A phenylalanine on a helix, followed closely in sequence by a proline-containing loop, marks a site on the target, a nucleotidyltransferase from Bacillaceae. The binder is a helical minibinder of 69 residues.

Target sequence: MHFQPVLKLLEEHEVPYSIGGSLLLFLKGLPVQPNDVDLLVKPENFTQAKQVLQKRAVQTEDKPPQGCYSTKACTTFTVLDDIQVDLMTDFAITYKDNLFRMPFTAVMEQTAVGILPLSSMEAWYVMYWLLPRKKEKRKLMENYFRLHGLPNRKILEEARRIGMPAEADHAISKLLRKL

Starting binder sequence: PDYRNFSLDELLDGKFDFPEWAKALKAGDREAAFMILKILLDAHEQARKTGKVPEFFRWHRAFLDELRK

In silico complex, binder last:
């Protein structure tokens, strides 16, 4: 696992980023395997971030929006022959004509490996309702919220206002009532 | 502090110094942070291969609790 060169390279070039996906959950102490590196940047930083990461990439694939996947830009890198990095800006999923767009957040938070810029757990929880096969991650995140609260509860409230699948809306409502 | 060559068993046996690692991380030592990340990811993979995932995550959460103080 060679995630560290990717993060170090962005920091050396002063590219603002945040960590999402399974690596975020792992850094928060959840028992998930961090298979990929999901990195978010603001739209104005995407071109620079892409150029910087290409220095370490053996393969690059641009992924245009398709179907319900409405992300503005996504580039996948294969780094050191076995590590996949997803670089995204304006990460978004459409459900029945309702668009949920991941807000860019980069909270400098103490982790087991130092102070790192982390994305919002609440935003990724919403995304995991809109992505296939994320039930186990959602369960782990719900337990995390019960132990630690909802510092970004307005993200959950906005997701309900935008419109979510019925099961997702029920689960979110339950968290908001209890926490 | 020696961030290299830690095995999963050495990690679980407490052969590292939580306060020393925490001191380096709180001082903003980014090289230490990236080396510790490598150790954690390698240890997690070893825990998967040897059936010690619950033990690894108990250790990981204890370390996070120390850092949050």
């Amino acid at each position: 696992m060679h995630f560290q060169p990717v993060l170090k390279l962005l920091e050396e070039h002063e590219v603002p980023y945040s960590i999402g996906g399974s690596l975020l959950l792992f850094l928060k102490g959840l028992p998930v395997q961090p298979n990929d590196v999901d990195l978010l940047v603001k739209p104005e930083n995407f071109t620079q971030a892409k150029q910087v990461l290409q220095k370490r990439a053996v393969q690059t694939e641009d992924k245009p929006p398709q179907g319900c996947y409405s992300t503005k830009a996504c580039t996948t890198f294969t780094v050191l022959d076995d590590i996949q990095v997803d670089l995204m800006t304006d990460f978004a999923i459409t459900y029945k004509d309702n668009l949920f767009r991941m807000p860019f957040t980069a909270v400098m938070e103490q982790t087991a490996v130092g102070i790192l810029p982390l994305s919002s757990m609440e935003a990724w929880y919403v995304m995991y309702w809109l992505l296939p096969r994320k039930k186990e991650k959602r369960k782990l995140m719900e337990n995390y919220f019960r132990l630690h609260g909802l510092p970004n509860r307005k993200i959950l409230e906005e997701a309900r206002r935008i419109g979510m699948p019925a099961e997702a809306d029920h689960a979110i409502s339950k968290l908001l009532r209890k926490l | 502090p020696d961030y290299r060559n830690f095995s999963l068993d050495e990690l679980l046996d407490g052969k590292f110094d939580f306060p020393e690692w925490a001191k380096a991380l709180k001082a903003g030592d980014r090289e230490a942070a990236f080396m510790i990340l490598k150790i954690l990811l390698d240890a997690h993979e070893q825990a998967r291969k040897t059936g010690k995932v619950p033990e690894f995550f108990r250790w990981h959460r204890a370390f996070l609790d120390e850092l949050r103080k």

The phenylalanine is the target's F26. Every structure here is computed, and every effect on binding comes from a calculated interface score rather than an experiment. Each design makes one mutation in the working design, meaning the best binder so far, and is compared with it.

## Design 1

What does L to A at position 11, in the binder's first helix, do? The starting binder has no reliable placement on the target, so the leucine has no assignable partners.

Result: The design ranks worse and still cannot be placed. Contacts offer no explanation, and L11 stays.

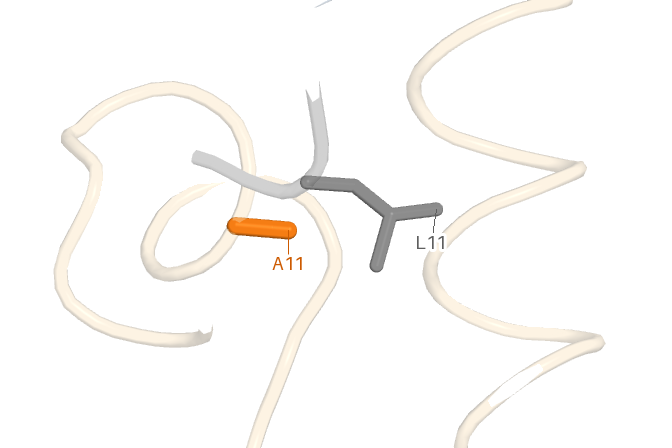
L to A at position 11, with the old binder laid onto the new pose, the old side chain gray and the new one orange; target residues, blue in close-ups, are too distant to draw here. In every panel, a dashed line is a polar contact in that particular model; the text follows the consensus of the predictions, so the two can differ.

## Design 2

How does L to A at position 41, in the binder's third helix, fare? This leucine's partners are likewise uncertain.

Result: Alanine comes out behind in the prediction, and the pose remains unsettled. Losing hydrophobic surface may matter, but no dependable contact shows it.

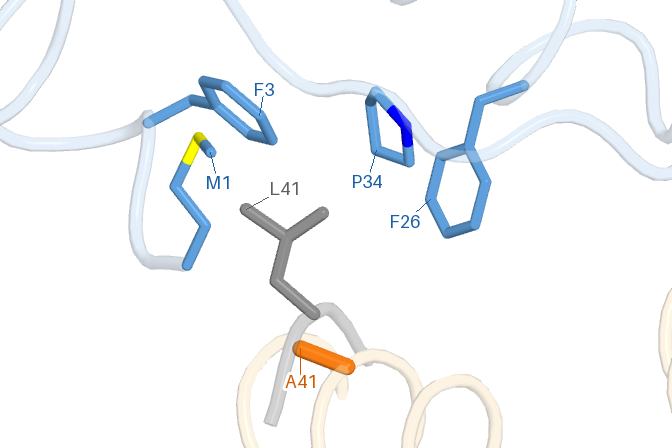
L to A at position 41, beside target M1, F3, F26 and P34.

## Design 3

What follows from A to L at position 33, also in the third helix? The small alanine has no established contact with the target.

Result: This design is far superior by the score and becomes the working design. The binder now has a defined pose, with L33 resting against target V113, G114 and L116. Leucine probably reaches a nonpolar patch that alanine is too short to cover.

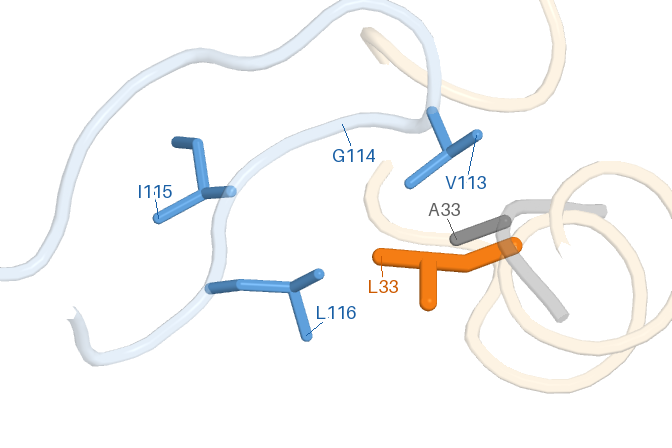
A to L at position 33, with target V113, G114, I115 and L116.

## Design 4

Binder D42 forms a hydrogen bond with the backbone of target M1. What happens with D to S at position 42?

Result: Serine ranks far worse, and the binder loses its defined placement. The shorter, uncharged side chain may be unable to maintain the link to the start of the target chain.

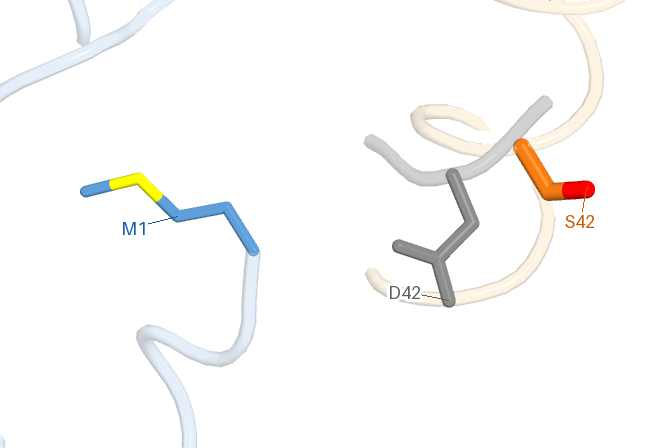
D to S at position 42, near target M1.

## Design 5

Binder K15 lies in a loop and makes no lasting contact with the target. What is the effect of reversing its charge, K to E at position 15?

Result: The mutation comes out ahead in the prediction and is carried forward. E15 finds no steady partner either, while binder L40 loses its contact with target A112. These contacts do not explain the gain, though overall charge might contribute.

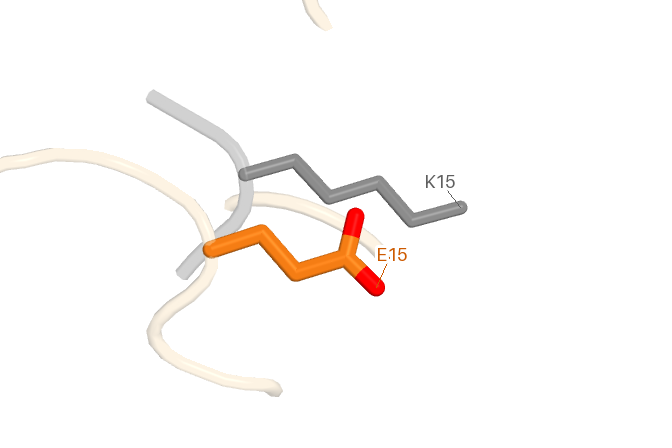
K to E at position 15, with no target residue near enough to show.

## Design 6

In the third helix, binder H44 lies against target F26 and Q33. How does H to Y at position 44 compare?

Result: Tyrosine is far inferior by the score, leaving no trustworthy pose. Its longer aromatic side chain may not fit where histidine's compact, polar ring sits.

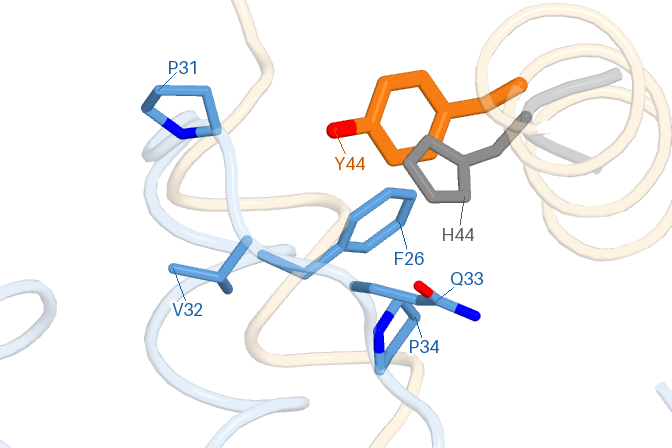
H to Y at position 44, overlaid on the earlier pose beside target F26, P31 and Q33.

## Design 7

Binder I36, on the same helix, touches target V113. What comes of I to Y at position 36?

Result: The design falls far behind in the prediction and cannot be placed reliably, so I36 stays. In this working design's arrangement, the bulky ring may be hard to accommodate near V113.

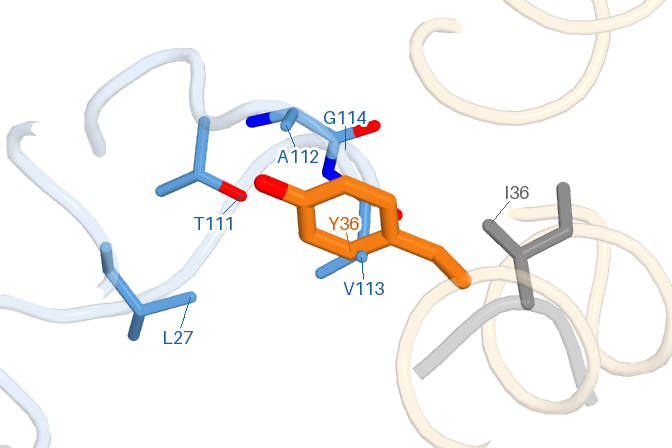
I to Y at position 36, laid onto the earlier pose near target L27, A112 and V113.

## Design 8

Binder R30 makes a salt bridge with target E11 and a hydrogen bond to the backbone of target I115. What does R to K at position 30 change?

Result: Lysine ranks far worse, and the pose becomes uncertain. Positive charge alone seems insufficient. Arginine's broad guanidinium group can donate hydrogen bonds to separate partners in a geometry that lysine probably cannot match.

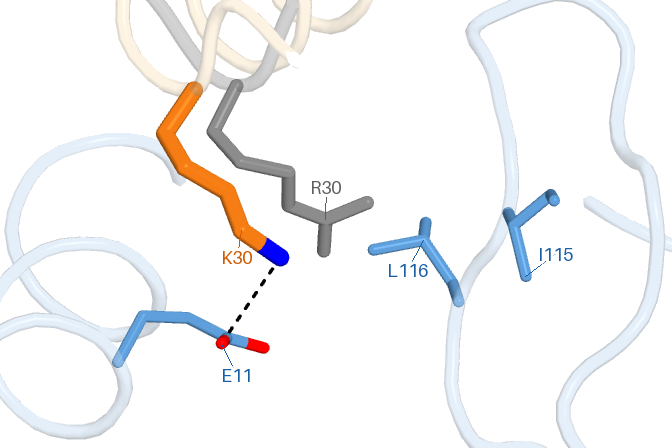
R to K at position 30, with target E11, I115 and L116.

## Design 9

Binder L40 leans on target F26. Where does L to G at position 40 leave the design?

Result: It comes out far behind in the prediction, without a settled pose. Glycine removes the side chain that meets the aromatic ring and tends to loosen helices, and either effect could be responsible.

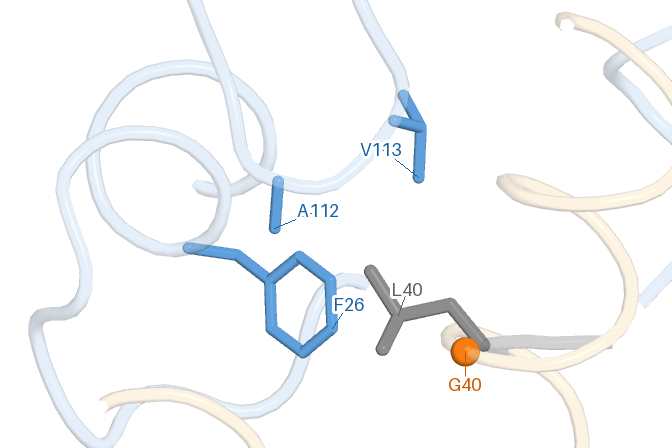
L to G at position 40, superimposed on the earlier pose with target F26, A112 and V113.

## Design 10

Binder L33 currently contacts target V113 and G114. With E15 now in the binder, what does L to A at position 33 do?

Result: By the score, the return to alanine is far inferior, and the placement is again unclear. This supports the inference that the position needs enough nonpolar bulk to reach the target loop.

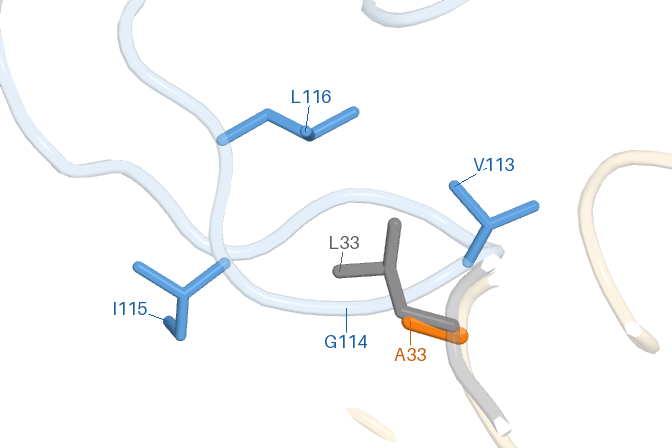
L to A at position 33, overlaid on the earlier pose beside target V113 through L116.

## Design 11

Binder K38, in the third helix, rests against target Q4. How does K to L at position 38 turn out?

Result: The design ranks far worse, with no dependable pose. A branched, wholly nonpolar side chain may be poorly suited to the polar surroundings of Q4.

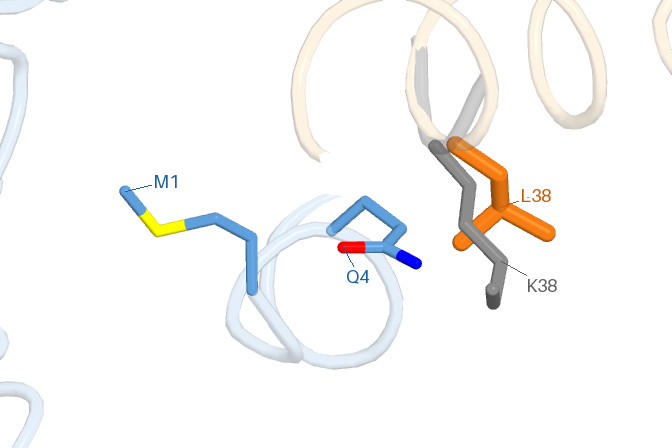
K to L at position 38, laid onto the earlier pose near target M1 and Q4.

## Design 12

Binder L41 sits among target M1, F3 and F26. What follows from L to V at position 41?

Result: Valine lands far behind in the prediction, and its contacts cannot be assigned. It is hydrophobic but shorter than leucine and less favorable in a helix. Together with the earlier alanine result, this suggests that reach into the nonpolar cluster matters.

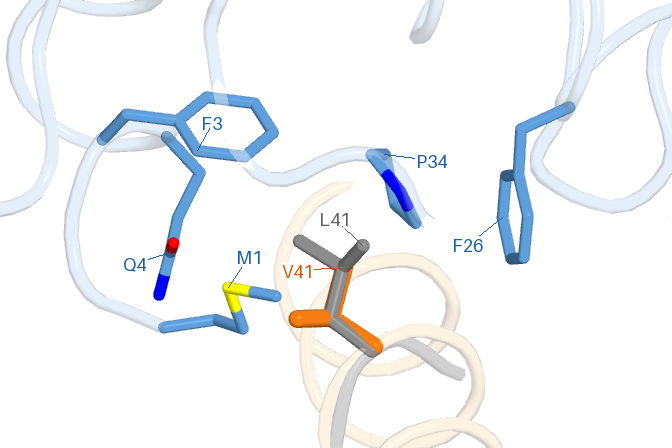
L to V at position 41, overlaid on the earlier pose among target M1, F3 and F26.

## Design 13

From the fourth helix, binder F57 meets target F26, L30 and P31. What is the effect of F to A at position 57?

Result: The mutation is inferior by the score and is dropped. A57 keeps no consistent contact with the target, probably because a methyl group cannot span the hydrophobic surface that the ring covers.

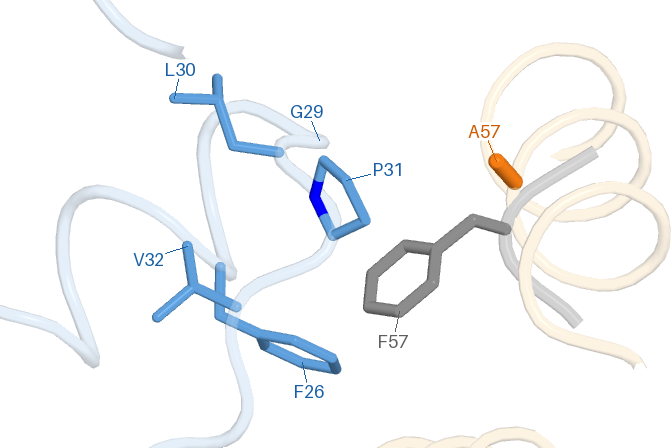
F to A at position 57, facing target F26, G29, L30, P31 and V32.

## Design 14

Binder R30 still links target E11 with the backbone of target I115. How does R to T at position 30 fare?

Result: Threonine ranks far worse and leaves the binder's position unresolved. It lacks both length and charge. Since lysine also fares poorly, the likely requirement is arginine's combination of reach, charge and hydrogen bonding.

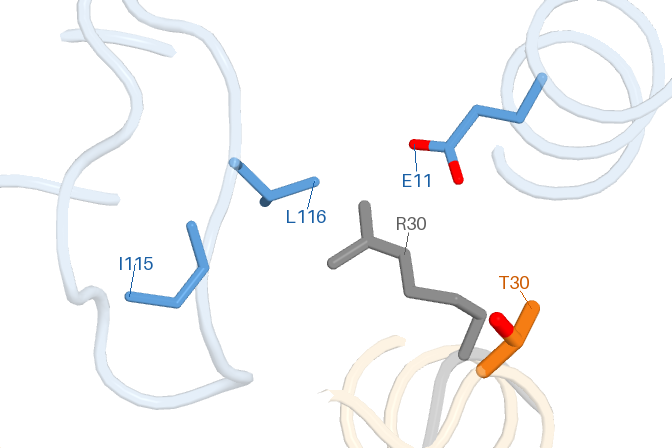
R to T at position 30, superimposed on the earlier pose with target E11, I115 and L116.

## Design 15

Binder K38 remains against target Q4. What happens with K to E at position 38?

Result: Glutamate is superior by the score and joins the working design. E38 only grazes target M1, H2 and Q4. Elsewhere, binder L40 regains target A112 and binder L64 meets target Q110, while binder H60 stops packing against target F26.

Both charged residues outrank leucine here, suggesting a polar position. Negative charge may suit the target's nearby amino terminus, although no salt bridge appears.

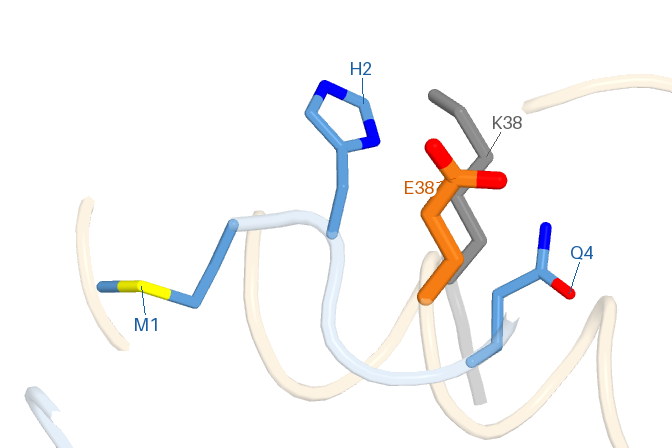
K to E at position 38, beside target M1, H2 and Q4.

## Design 16

Binder L37 contacts target Q4 and V113 from the middle of the third helix. What does L to F at position 37 bring?

Result: The design comes out far behind in the prediction. F37 keeps those partners and adds target F3, but binder I36 loses target V113, and a backbone hydrogen bond between binder E45 and target Q33 disappears. The larger ring may unseat the helix, making a local contact at the expense of others.

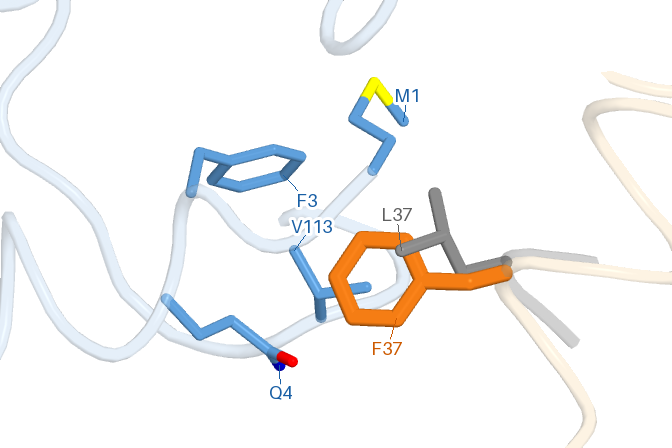
L to F at position 37, with the old binder laid onto the new pose near target M1, F3, Q4 and V113.

## Design 17

Binder I36 touches target V113 in the working design, which now carries E38. How does I to Y at position 36 compare in this setting?

Result: This time tyrosine ranks better, and it is kept. The pose shifts, and Y36 itself has no persistent target contact. Binder L33 gains target I115, binder L37 gains target L116, and binder D42 forms a hydrogen bond with target H2. Binder L25 leaves target V113 and G114, and binder E31 loses its salt bridge with target K8.

The benefit probably comes from reseating the binder. Only position 38 differs from Design 7, so tyrosine's predicted effect depends on the residue there.

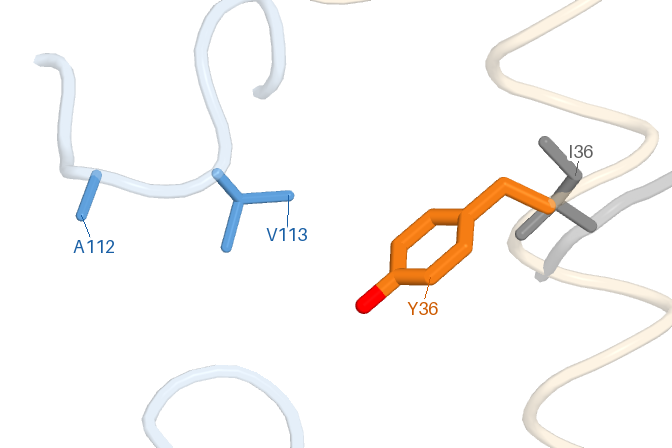
I to Y at position 36, with target A112 and V113.

## Design 18

In the second helix, binder L25 just brushes target I115. What comes of L to K at position 25?

Result: The design is far inferior by the score and has no clear placement, so L25 stays. Such a light contact hardly explains the loss. Leucine may support the binder's own fold, or a charge may be unwelcome beside this nonpolar target loop.

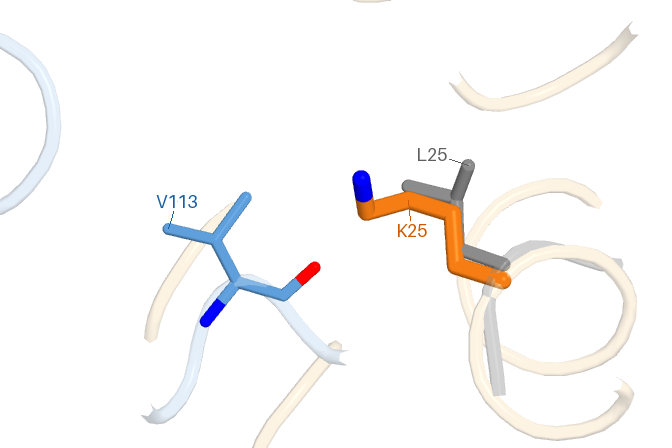
L to K at position 25, overlaid on the earlier pose near target V113.

## The final design

Design 17 is the best overall. It ranks far better than the start and has a confidently predicted interface. It carries K to E at position 15, A to L at position 33, I to Y at position 36 and K to E at position 38.

Final binder sequence: PDYRNFSLDELLDGEFDFPEWAKALKAGDREALFMYLEILLDAHEQARKTGKVPEFFRWHRAFLDELRK

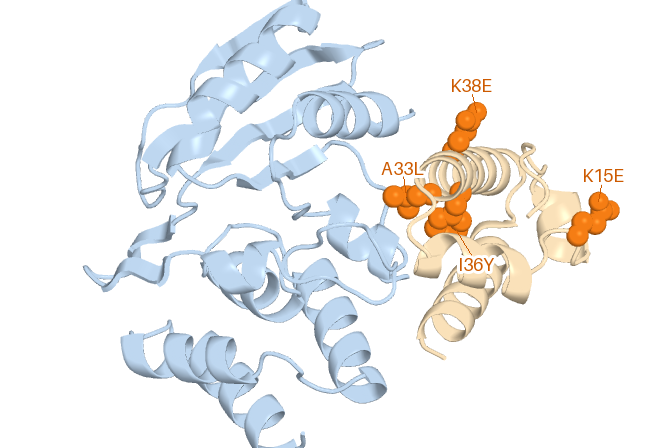
The whole final complex, with the target pale blue, the binder pale orange and the side chains that differ from the start as orange spheres.

## What this target wants

The predictions favor a row of leucines along the binder's third helix. L33 meets target I115 and L116, L37 meets target Q4 and L116, L40 meets target F26, and L41 meets target H2, F3 and F26. Size appears to matter in both directions, since smaller residues at 33, 40 and 41 rank worse, as does phenylalanine at 37.

Around this row, the predictions favor particular polar side chains: arginine at 30 for target E11 and the I115 backbone, aspartate at 42 for the start of the target chain, and histidine at 44 beside target F26 and Q33. The fourth helix adds a large hydrophobic residue, F57, against target F26 and the following loop. Binder R48, F34, F56, H60, R61 and L64 also contact the target in the model, but their preferences are untested.

The predictions argue against shortening the interface leucines, treating lysine as equivalent to R30, or placing lysine at 25, leucine at 38, serine at 42 or tyrosine at 44. They favor glutamate at 15 and 38 despite little or no direct contact, and tyrosine at 36 only when tried alongside E38.